Engineer: The target is an Fe-S metabolism associated domain-containing protein from Pseudidiomarina: MVYGKLNESDLLALQTAAQAQPQRLKFVIAQAANLPAFADALRVPANEVHGCEAQVWLVCSWQQKQMQLQLDSASRVVKGLLALIYQALHGATPAQVNAFDLDALLAALGLQDMVSVSRRNGLRAVVAAIQAQAMTS

The starting antibody Fv, numbered sequentially along each chain, is: VH: QVQLVQSGAEVKKPGASVKVSCKASGYNFKYNFMHWVRQAPGQGLEWMGYIFPFDGFTEYNQKFKDRVTMTRDTSTSTVYMELSSLRSEDTAVYYCARLSSGPNENDYWGQGTLVTVSS VL: DVVMTQSPLSLPVTLGQPASISCRSSQSLVDVDGEIFLHWFQQRPGQSPRRLIYKLSERSSGVPDRFSGSGSGTDFTLKISRVEAEDVGVYYCSQFLELPYTFGGGTKVEIK

Backbone model:
Amino acid sequence: MVYGKLNESDLLALQTAAQAQPQRLKFVIAQAANLPAFADALRVPANEVHGCEAQVWLVCSWQQKQMQLQLDSASRVVKGLLALIYQALHGATPAQVNAFDLDALLAALGLQDMVSVSRRNGLRAVVAAIQAQAMTS
Amino acid sequence: QVQLVQSGAEVKKPGASVKVSCKASGYNFKYNFMHWVRQAPGQGLEWMGYIFPFDGFTEYNQKFKDRVTMTRDTSTSTVYMELSSLRSEDTAVYYCARLSSGPNENDYWGQGTLVTVSS
Amino acid sequence: DVVMTQSPLSLPVTLGQPASISCRSSQSLVDVDGEIFLHWFQQRPGQSPRRLIYKLSERSSGVPDRFSGSGSGTDFTLKISRVEAEDVGVYYCSQFLELPYTFGGGTKVEIK
Repeated sequence: MVYGKLNESDLLALQTAAQAQPQRLKFVIAQAANLPAFADALRVPANEVHGCEAQVWLVCSWQQKQMQLQLDSASRVVKGLLALIYQALHGATPAQVNAFDLDALLAALGLQDMVSVSRRNGLRAVVAAIQAQAMTS
Repeated sequence: QVQLVQSGAEVKKPGASVKVSCKASGYNFKYNFMHWVRQAPGQGLEWMGYIFPFDGFTEYNQKFKDRVTMTRDTSTSTVYMELSSLRSEDTAVYYCARLSSGPNENDYWGQGTLVTVSS
Repeated sequence: DVVMTQSPLSLPVTLGQPASISCRSSQSLVDVDGEIFLHWFQQRPGQSPRRLIYKLSERSSGVPDRFSGSGSGTDFTLKISRVEAEDVGVYYCSQFLELPYTFGGGTKVEIK
């Protein structure tokens, strides 16, 4: 079971918050507040993730051997899902990034059936891009 | 200058298999889904499935799930589609395509590969 | 599977005149964000297909503004405001919301 830097307590808190929302969509949109502001200057073609149905911007770097993520999307639902990836991987070690399983996280939060195939494929491309950065370390 | 170059036409007998290749260039091969779409003579388009080259993740049209296999070789930027237990109704042009996934990207399609199944 | 039904199957048109192609889906193509995962493809004679319209109404790069898409959850229209000779070909609607992805049967546009 691989949830990046989310420990058992962190995962339980997210599960509880998701279960408190009868419409899972509201839980996802609420997560967008956990995504830090994204600088307008970084919304450039070089930072776009290709393969996503919505516009997604990604900036990865390393600080003290921990992943530093900046993420944004024009779609509210995608932004909420990116916030979940951010909570799992921002500050994560290379080993945690490489072992991260997006499908497992979505299943653990009861989101697997509510996210369309196109959006899951876009998030797969985002996670792949993040994991590629960890493989070069 | 994105290019998708497919292998040449094939003639097969019923019950055989065919493996069509699609070599990609001019874009980031690993992080873009590659689709396979076929078109029987005088007919419309039929989606067969896709592969994500980074990890080899696939989804197939259930119509083909026991007969189709999609693979990739990241070192040559090439995807493969293999269709087994061929029937005459599998006679078609087979396209690989990198379909647009955002408002600022175009589709890119291979030139198509004619597969003829006849006894 | 989501069934995509196009009409007409054949559409003879006069150069410079408008053309309209209808598409209907067997279920709603609206996702949870309110986006509509309906696309239009064009296949010119002897060529591979290409996407003209992305998510209902967004033209792909290089597609002339004489092409427009519109519709609602299950009923969709592609319009060509002034048909040109290069517009000859077969047009397909498609849905990319649910697997398997499916296409309409096509509408053949010809100059009469």

Analyst: Every structure and binding outcome here is computed, not measured.

Engineer: The first trial changes heavy-chain phenylalanine 33 to tyrosine and light-chain aspartate 31 to glutamate. The originals pack on target Asn121 and salt-bridge target Arg119, respectively. How does it rank against the starting design, our template?

Analyst: Below it in predicted binding, so the template stays. Both contacts survive, and the new residues add hydrogen bonds to the target's Asn121 backbone and Ser116, respectively. The contacts don't explain the decline.

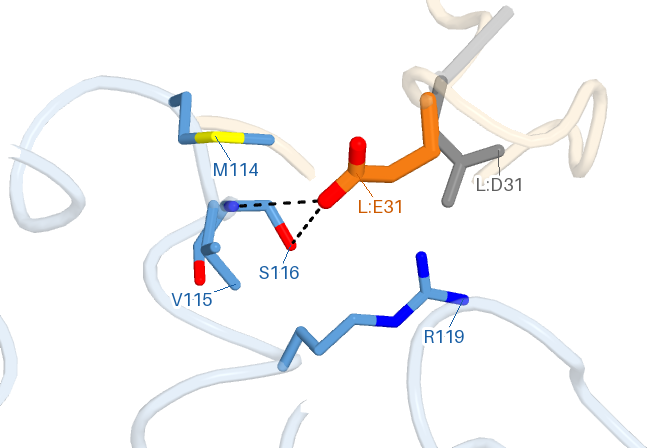
Light-chain aspartate 31 to glutamate near target Ser116 and Arg119, with old side chains gray, new ones orange and target residues blue. Here and below, any dashes link polar atoms that lie close in one sampled model; the text counts only contacts that most of the models share.

Engineer: Next, heavy-chain phenylalanine 33 to proline and phenylalanine 52 to aspartate, with light-chain leucine 97 to arginine. Heavy-chain Phe52 covers target Arg124, Ala125 and Ala128; the leucine grazes target Ser116 and Val117. An upgrade?

Analyst: No, a large predicted downgrade, with no reliable placement on the target. Removing two rings probably strips away important packing.

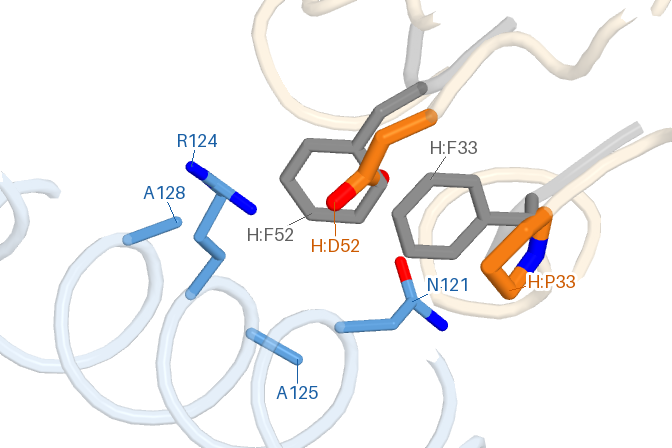
Heavy-chain phenylalanine 52 to aspartate and phenylalanine 33 to proline, near target Asn121, Arg124 and Ala128.

Engineer: Take heavy-chain glutamate 105 to lysine, with light-chain tyrosine 54 to proline and lysine 55 to glutamine. The glutamate hydrogen-bonds to target His50, the tyrosine to target Glu53, which the lysine brushes. Which way does affinity move?

Analyst: Predicted affinity stays about level, and the template is kept. None of the replacements holds a steady contact, but heavy-chain Ser101 and Gly102 gain hydrogen bonds to the target's Glu53 backbone, perhaps compensating.

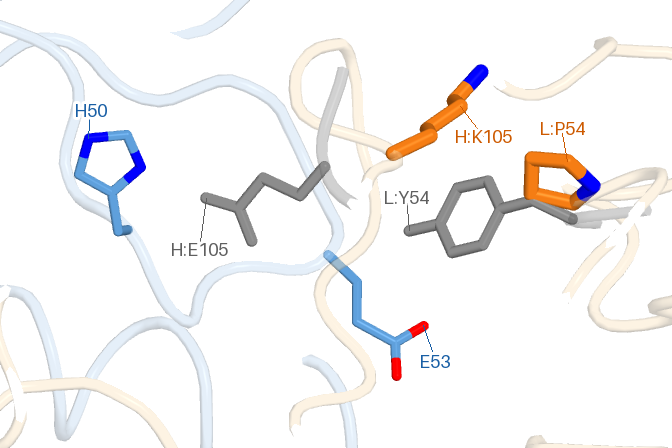
Heavy-chain glutamate 105 to lysine and light-chain tyrosine 54 to proline, near target His50 and Glu53.

Engineer: Consider heavy-chain tyrosine 31 to phenylalanine, phenylalanine 33 to tyrosine and phenylalanine 52 to tryptophan. The old rings rest on target Ala128, Asn121 and the Arg124 patch, respectively. Is that beneficial?

Analyst: No, it is predicted to be strongly detrimental, and the complex becomes uncertain. Tryptophan may be too bulky against the helix, though it isn't tested alone.

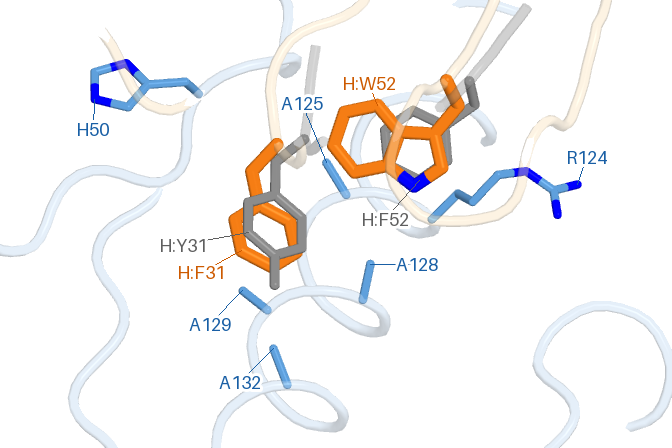
Heavy-chain tyrosine 31 to phenylalanine and phenylalanine 52 to tryptophan, near target Arg124, Ala128 and Ala132.

Engineer: How do heavy-chain phenylalanine 33 to isoleucine and light-chain phenylalanine 37 to tyrosine alter the interaction? The first ring meets target Asn121, the second target Glu53 and Ser118.

Analyst: The modelled interaction is greatly diminished, with no dependable pose. Branched isoleucine may be a poor substitute for a flat ring, but this pair can't assign blame.

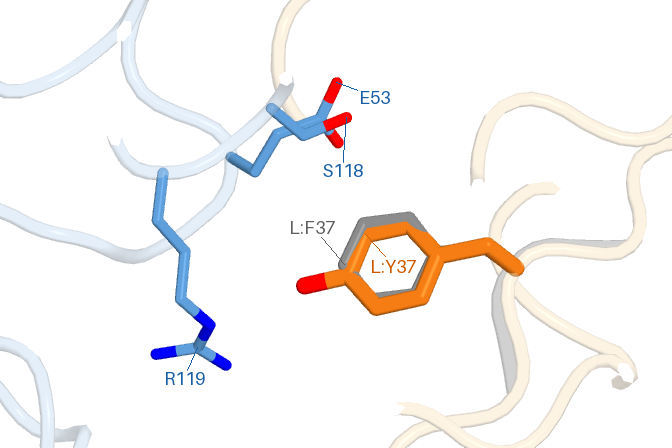
Light-chain phenylalanine 37 to tyrosine, laid onto the template's pose, near target Glu53 and Ser118.

Engineer: Now heavy-chain phenylalanine 52 to tryptophan, at the Arg124 patch, with light-chain leucine 99 to isoleucine and tyrosine 101 to phenylalanine. The leucine packs on target Val117; the tyrosine skims it and Asn121. Tighter or looser?

Analyst: Much looser, by prediction, and the binder finds no convincing position. Both variants carrying this tryptophan fare badly, which strengthens the suspicion of crowding.

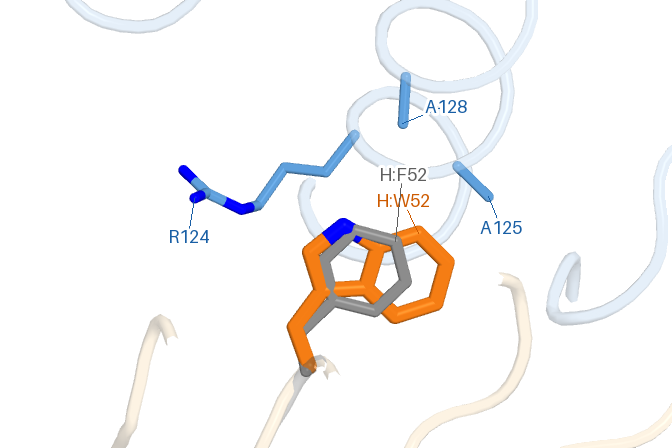
Heavy-chain phenylalanine 52 to tryptophan, near target Arg124, Ala125 and Ala128.

Engineer: Next come heavy-chain tyrosine 31 to aspartate and phenylalanine 54 to isoleucine, plus light-chain glutamate 35 to aspartate. Both rings touch target Ala128, and the glutamate pairs with target Arg119. Where does this rank?

Analyst: Far below the template in predicted binding, without a trustworthy pose. Alanine leaves a shallow, nonpolar surface that broad rings probably cover better than a carboxylate or isoleucine can.

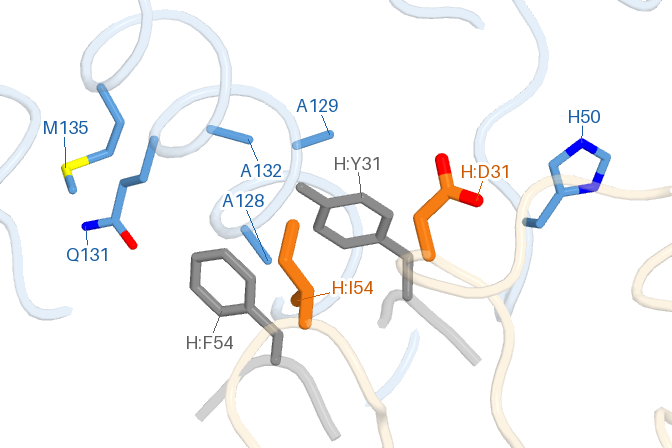
Heavy-chain tyrosine 31 to aspartate and phenylalanine 54 to isoleucine, near target Ala128, Ala132 and Met135.

Engineer: Is heavy-chain phenylalanine 54 to alanine with light-chain phenylalanine 37 to glutamate an upgrade? The first ring lies on target Ala128, the second on target Glu53 and Ser118.

Analyst: No, a steep predicted downgrade, again with the placement unresolved. Alanine likely leaves a gap, while the new glutamate could repel target Glu53.

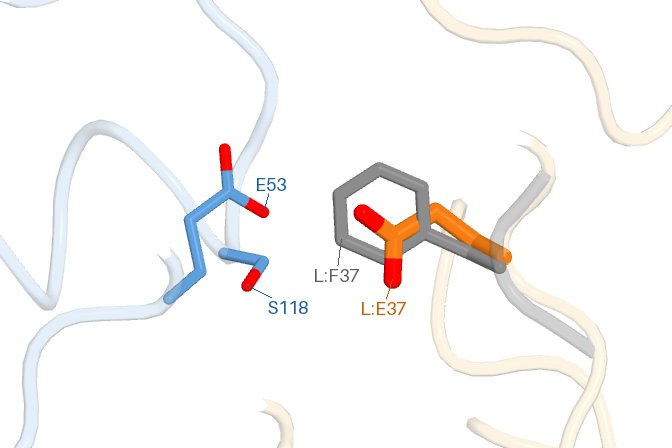
Light-chain phenylalanine 37 to glutamate, near target Glu53 and Ser118.

Engineer: Take heavy-chain tyrosine 31 to phenylalanine and asparagine 104 to arginine. The tyrosine packs on target Ala128; the asparagine just reaches target Gln55. Which direction does affinity go?

Analyst: Upward in the prediction, making this the template. The phenylalanine covers target Ala128 and Ala132. The arginine salt-bridges target Glu48, hydrogen-bonds to the Cys52 backbone and packs on Gln55. Either a more nonpolar ring on the alanines or a long cation reaching the acidic loop could account for the gain.

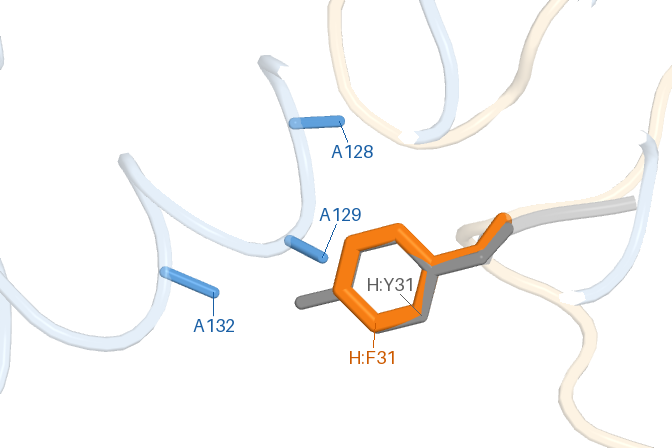
Heavy-chain tyrosine 31 to phenylalanine, near target Ala128, Ala129 and Ala132.

Engineer: Now light-chain valine 32 to isoleucine, aspartate 33 to glutamate and glutamate 35 to asparagine. In this template, the valine grazes target Leu25 and Met114, the aspartate packs on target Val77 and pairs with Arg119, and the glutamate sits near target Glu53. Beneficial?

Analyst: Yes, it is predicted to be beneficial, and all three carry forward. Isoleucine packs on target Met114, glutamate keeps the aspartate's contacts, and asparagine brushes target Arg119. Fuller packing and less repulsion from target Glu53 plausibly outweigh light-chain Asp31 losing its salt bridge to Arg119.

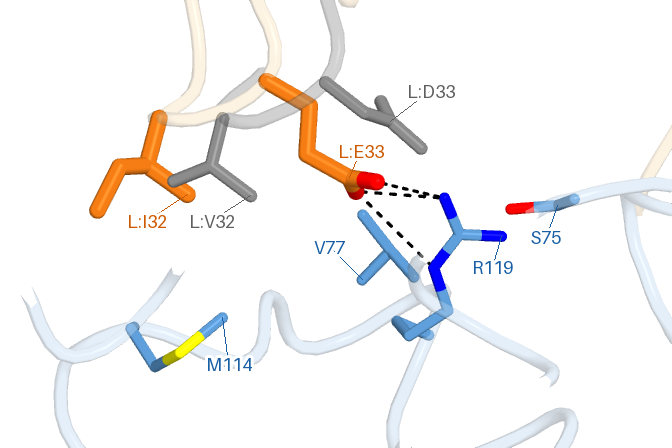
Light-chain aspartate 33 to glutamate and valine 32 to isoleucine, near target Val77, Met114 and Arg119.

Engineer: How do heavy-chain phenylalanine 31 to proline and phenylalanine 57 to leucine, with light-chain isoleucine 32 to leucine, affect the interaction? The originals cover the target's Ala128, Ala129 and Ala132, its Arg124, and its Met114, respectively.

Analyst: The predicted interaction is sharply diminished. Both leucines keep their partners, but proline only skims target Ala125 and Ala128. Heavy-chain Phe52 loses target Ala125, and heavy-chain Asp55 its salt bridge to target Arg124. The grip on that helix seems to loosen, despite small gains elsewhere.

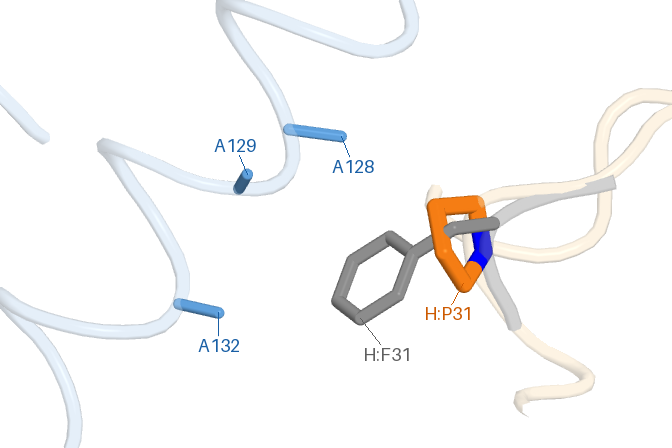
Heavy-chain phenylalanine 31 to proline, near target Ala128, Ala129 and Ala132.

Engineer: Next, heavy-chain phenylalanine 54 to asparagine and serine 101 to alanine. The ring now spans target Ala128, Gln131, Ala132 and Met135; the serine hydrogen-bonds to the target's Gly51 backbone. Tighter or looser?

Analyst: Far looser in the model. Asparagine hardly reaches target Ala128, while alanine packs on target Gly51 and Cys52 without the hydrogen bond. Losing the ring's broad coverage is probably the greater cost.

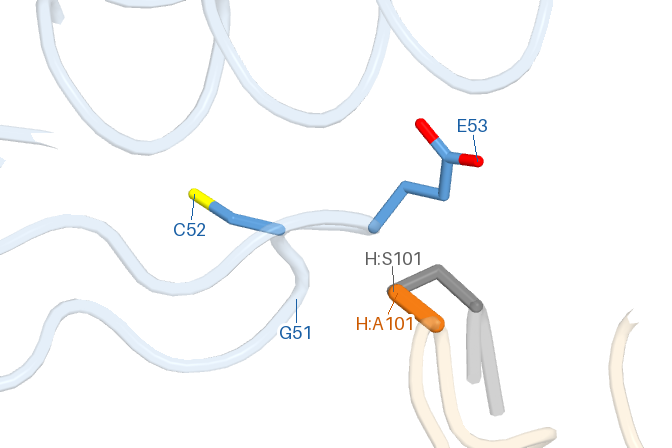
Heavy-chain serine 101 to alanine, near target Gly51, Cys52 and Glu53.

Engineer: Consider heavy-chain phenylalanine 52 to isoleucine, phenylalanine 54 to histidine and phenylalanine 57 to glutamine. Together those rings line the target helix from Arg124 to Met135. How does it rank?

Analyst: Far below the template for predicted binding, with no credible docking. Smaller or more polar side chains presumably can't reproduce that continuous nonpolar face.

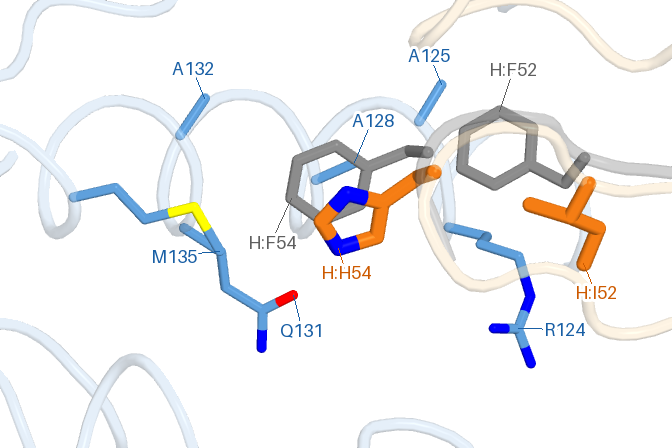
Heavy-chain phenylalanine 54 to histidine and phenylalanine 52 to isoleucine, laid onto the template's pose, near target Arg124, Ala128 and Met135.

Engineer: Take heavy-chain serine 100 to threonine and serine 101 to phenylalanine, with light-chain phenylalanine 37 to tyrosine. The first serine has no steady contact, the second bonds to target Gly51, and the ring packs on target Ser118. An upgrade?

Analyst: Yes, a predicted upgrade, and the new template. Threonine makes no lasting contact, phenylalanine only grazes target Glu53, and tyrosine stays on target Ser118, so the contacts don't explain the gain. It does suggest that the Gly51 bond is dispensable, and that heavy-chain Ile33 was the likelier problem when this tyrosine appeared earlier.

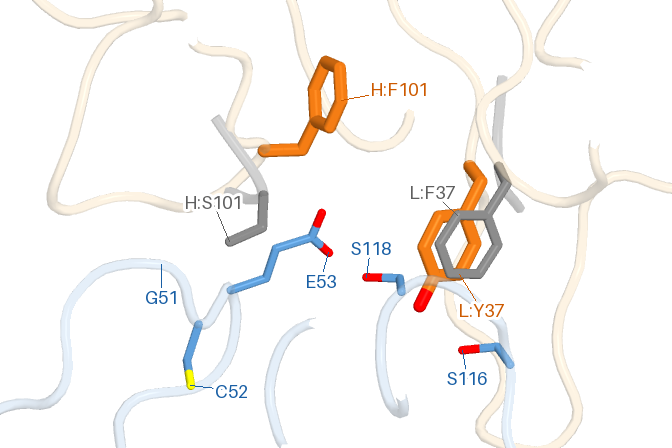
Light-chain phenylalanine 37 to tyrosine and heavy-chain serine 101 to phenylalanine, near target Gly51, Glu53 and Ser118.

Engineer: Which design is best overall?

Analyst: That last one, with a confident modelled interface and far better predicted binding than the start: VH: QVQLVQSGAEVKKPGASVKVSCKASGYNFKFNFMHWVRQAPGQGLEWMGYIFPFDGFTEYNQKFKDRVTMTRDTSTSTVYMELSSLRSEDTAVYYCARLTFGPRENDYWGQGTLVTVSS VL: DVVMTQSPLSLPVTLGQPASISCRSSQSLVDIEGNIYLHWFQQRPGQSPRRLIYKLSERSSGVPDRFSGSGSGTDFTLKISRVEAEDVGVYYCSQFLELPYTFGGGTKVEIK

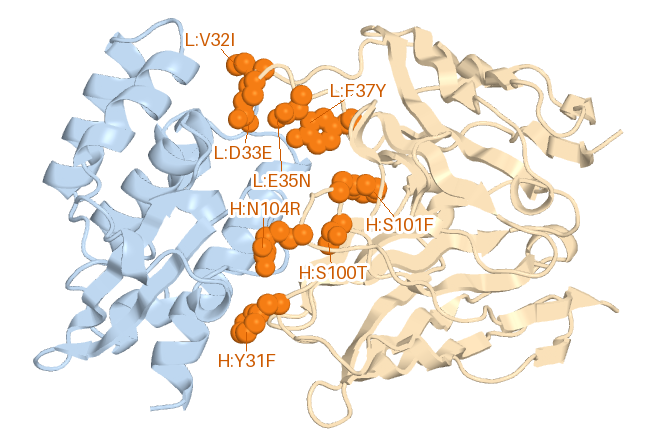
The final complex, with target pale blue, binder pale orange and side chains that differ from the start as orange spheres.

Engineer: What does this target want from a binder?

Analyst: The predictions favor heavy-chain phenylalanines at 31, 33, 52, 54 and 57 along the target helix from Asn121 to Met135, with heavy-chain Tyr50 hydrogen-bonding to Asn121. Around them, they favor complementary charges: heavy-chain Asp55 and Arg104 against target Arg124 and Glu48, and light-chain Glu33 and Lys55 against target Arg119 and Glu53. Light-chain Ile32 and Leu99 supply nonpolar packing on target Met114 and Val117, and light-chain Tyr37 a ring on target Ser118.

They disfavor trading the heavy-chain rings for small, branched or polar residues, tryptophan at heavy-chain 52, and acidic side chains beside target Glu53. Because the changes come in groups, each single-position preference remains an inference.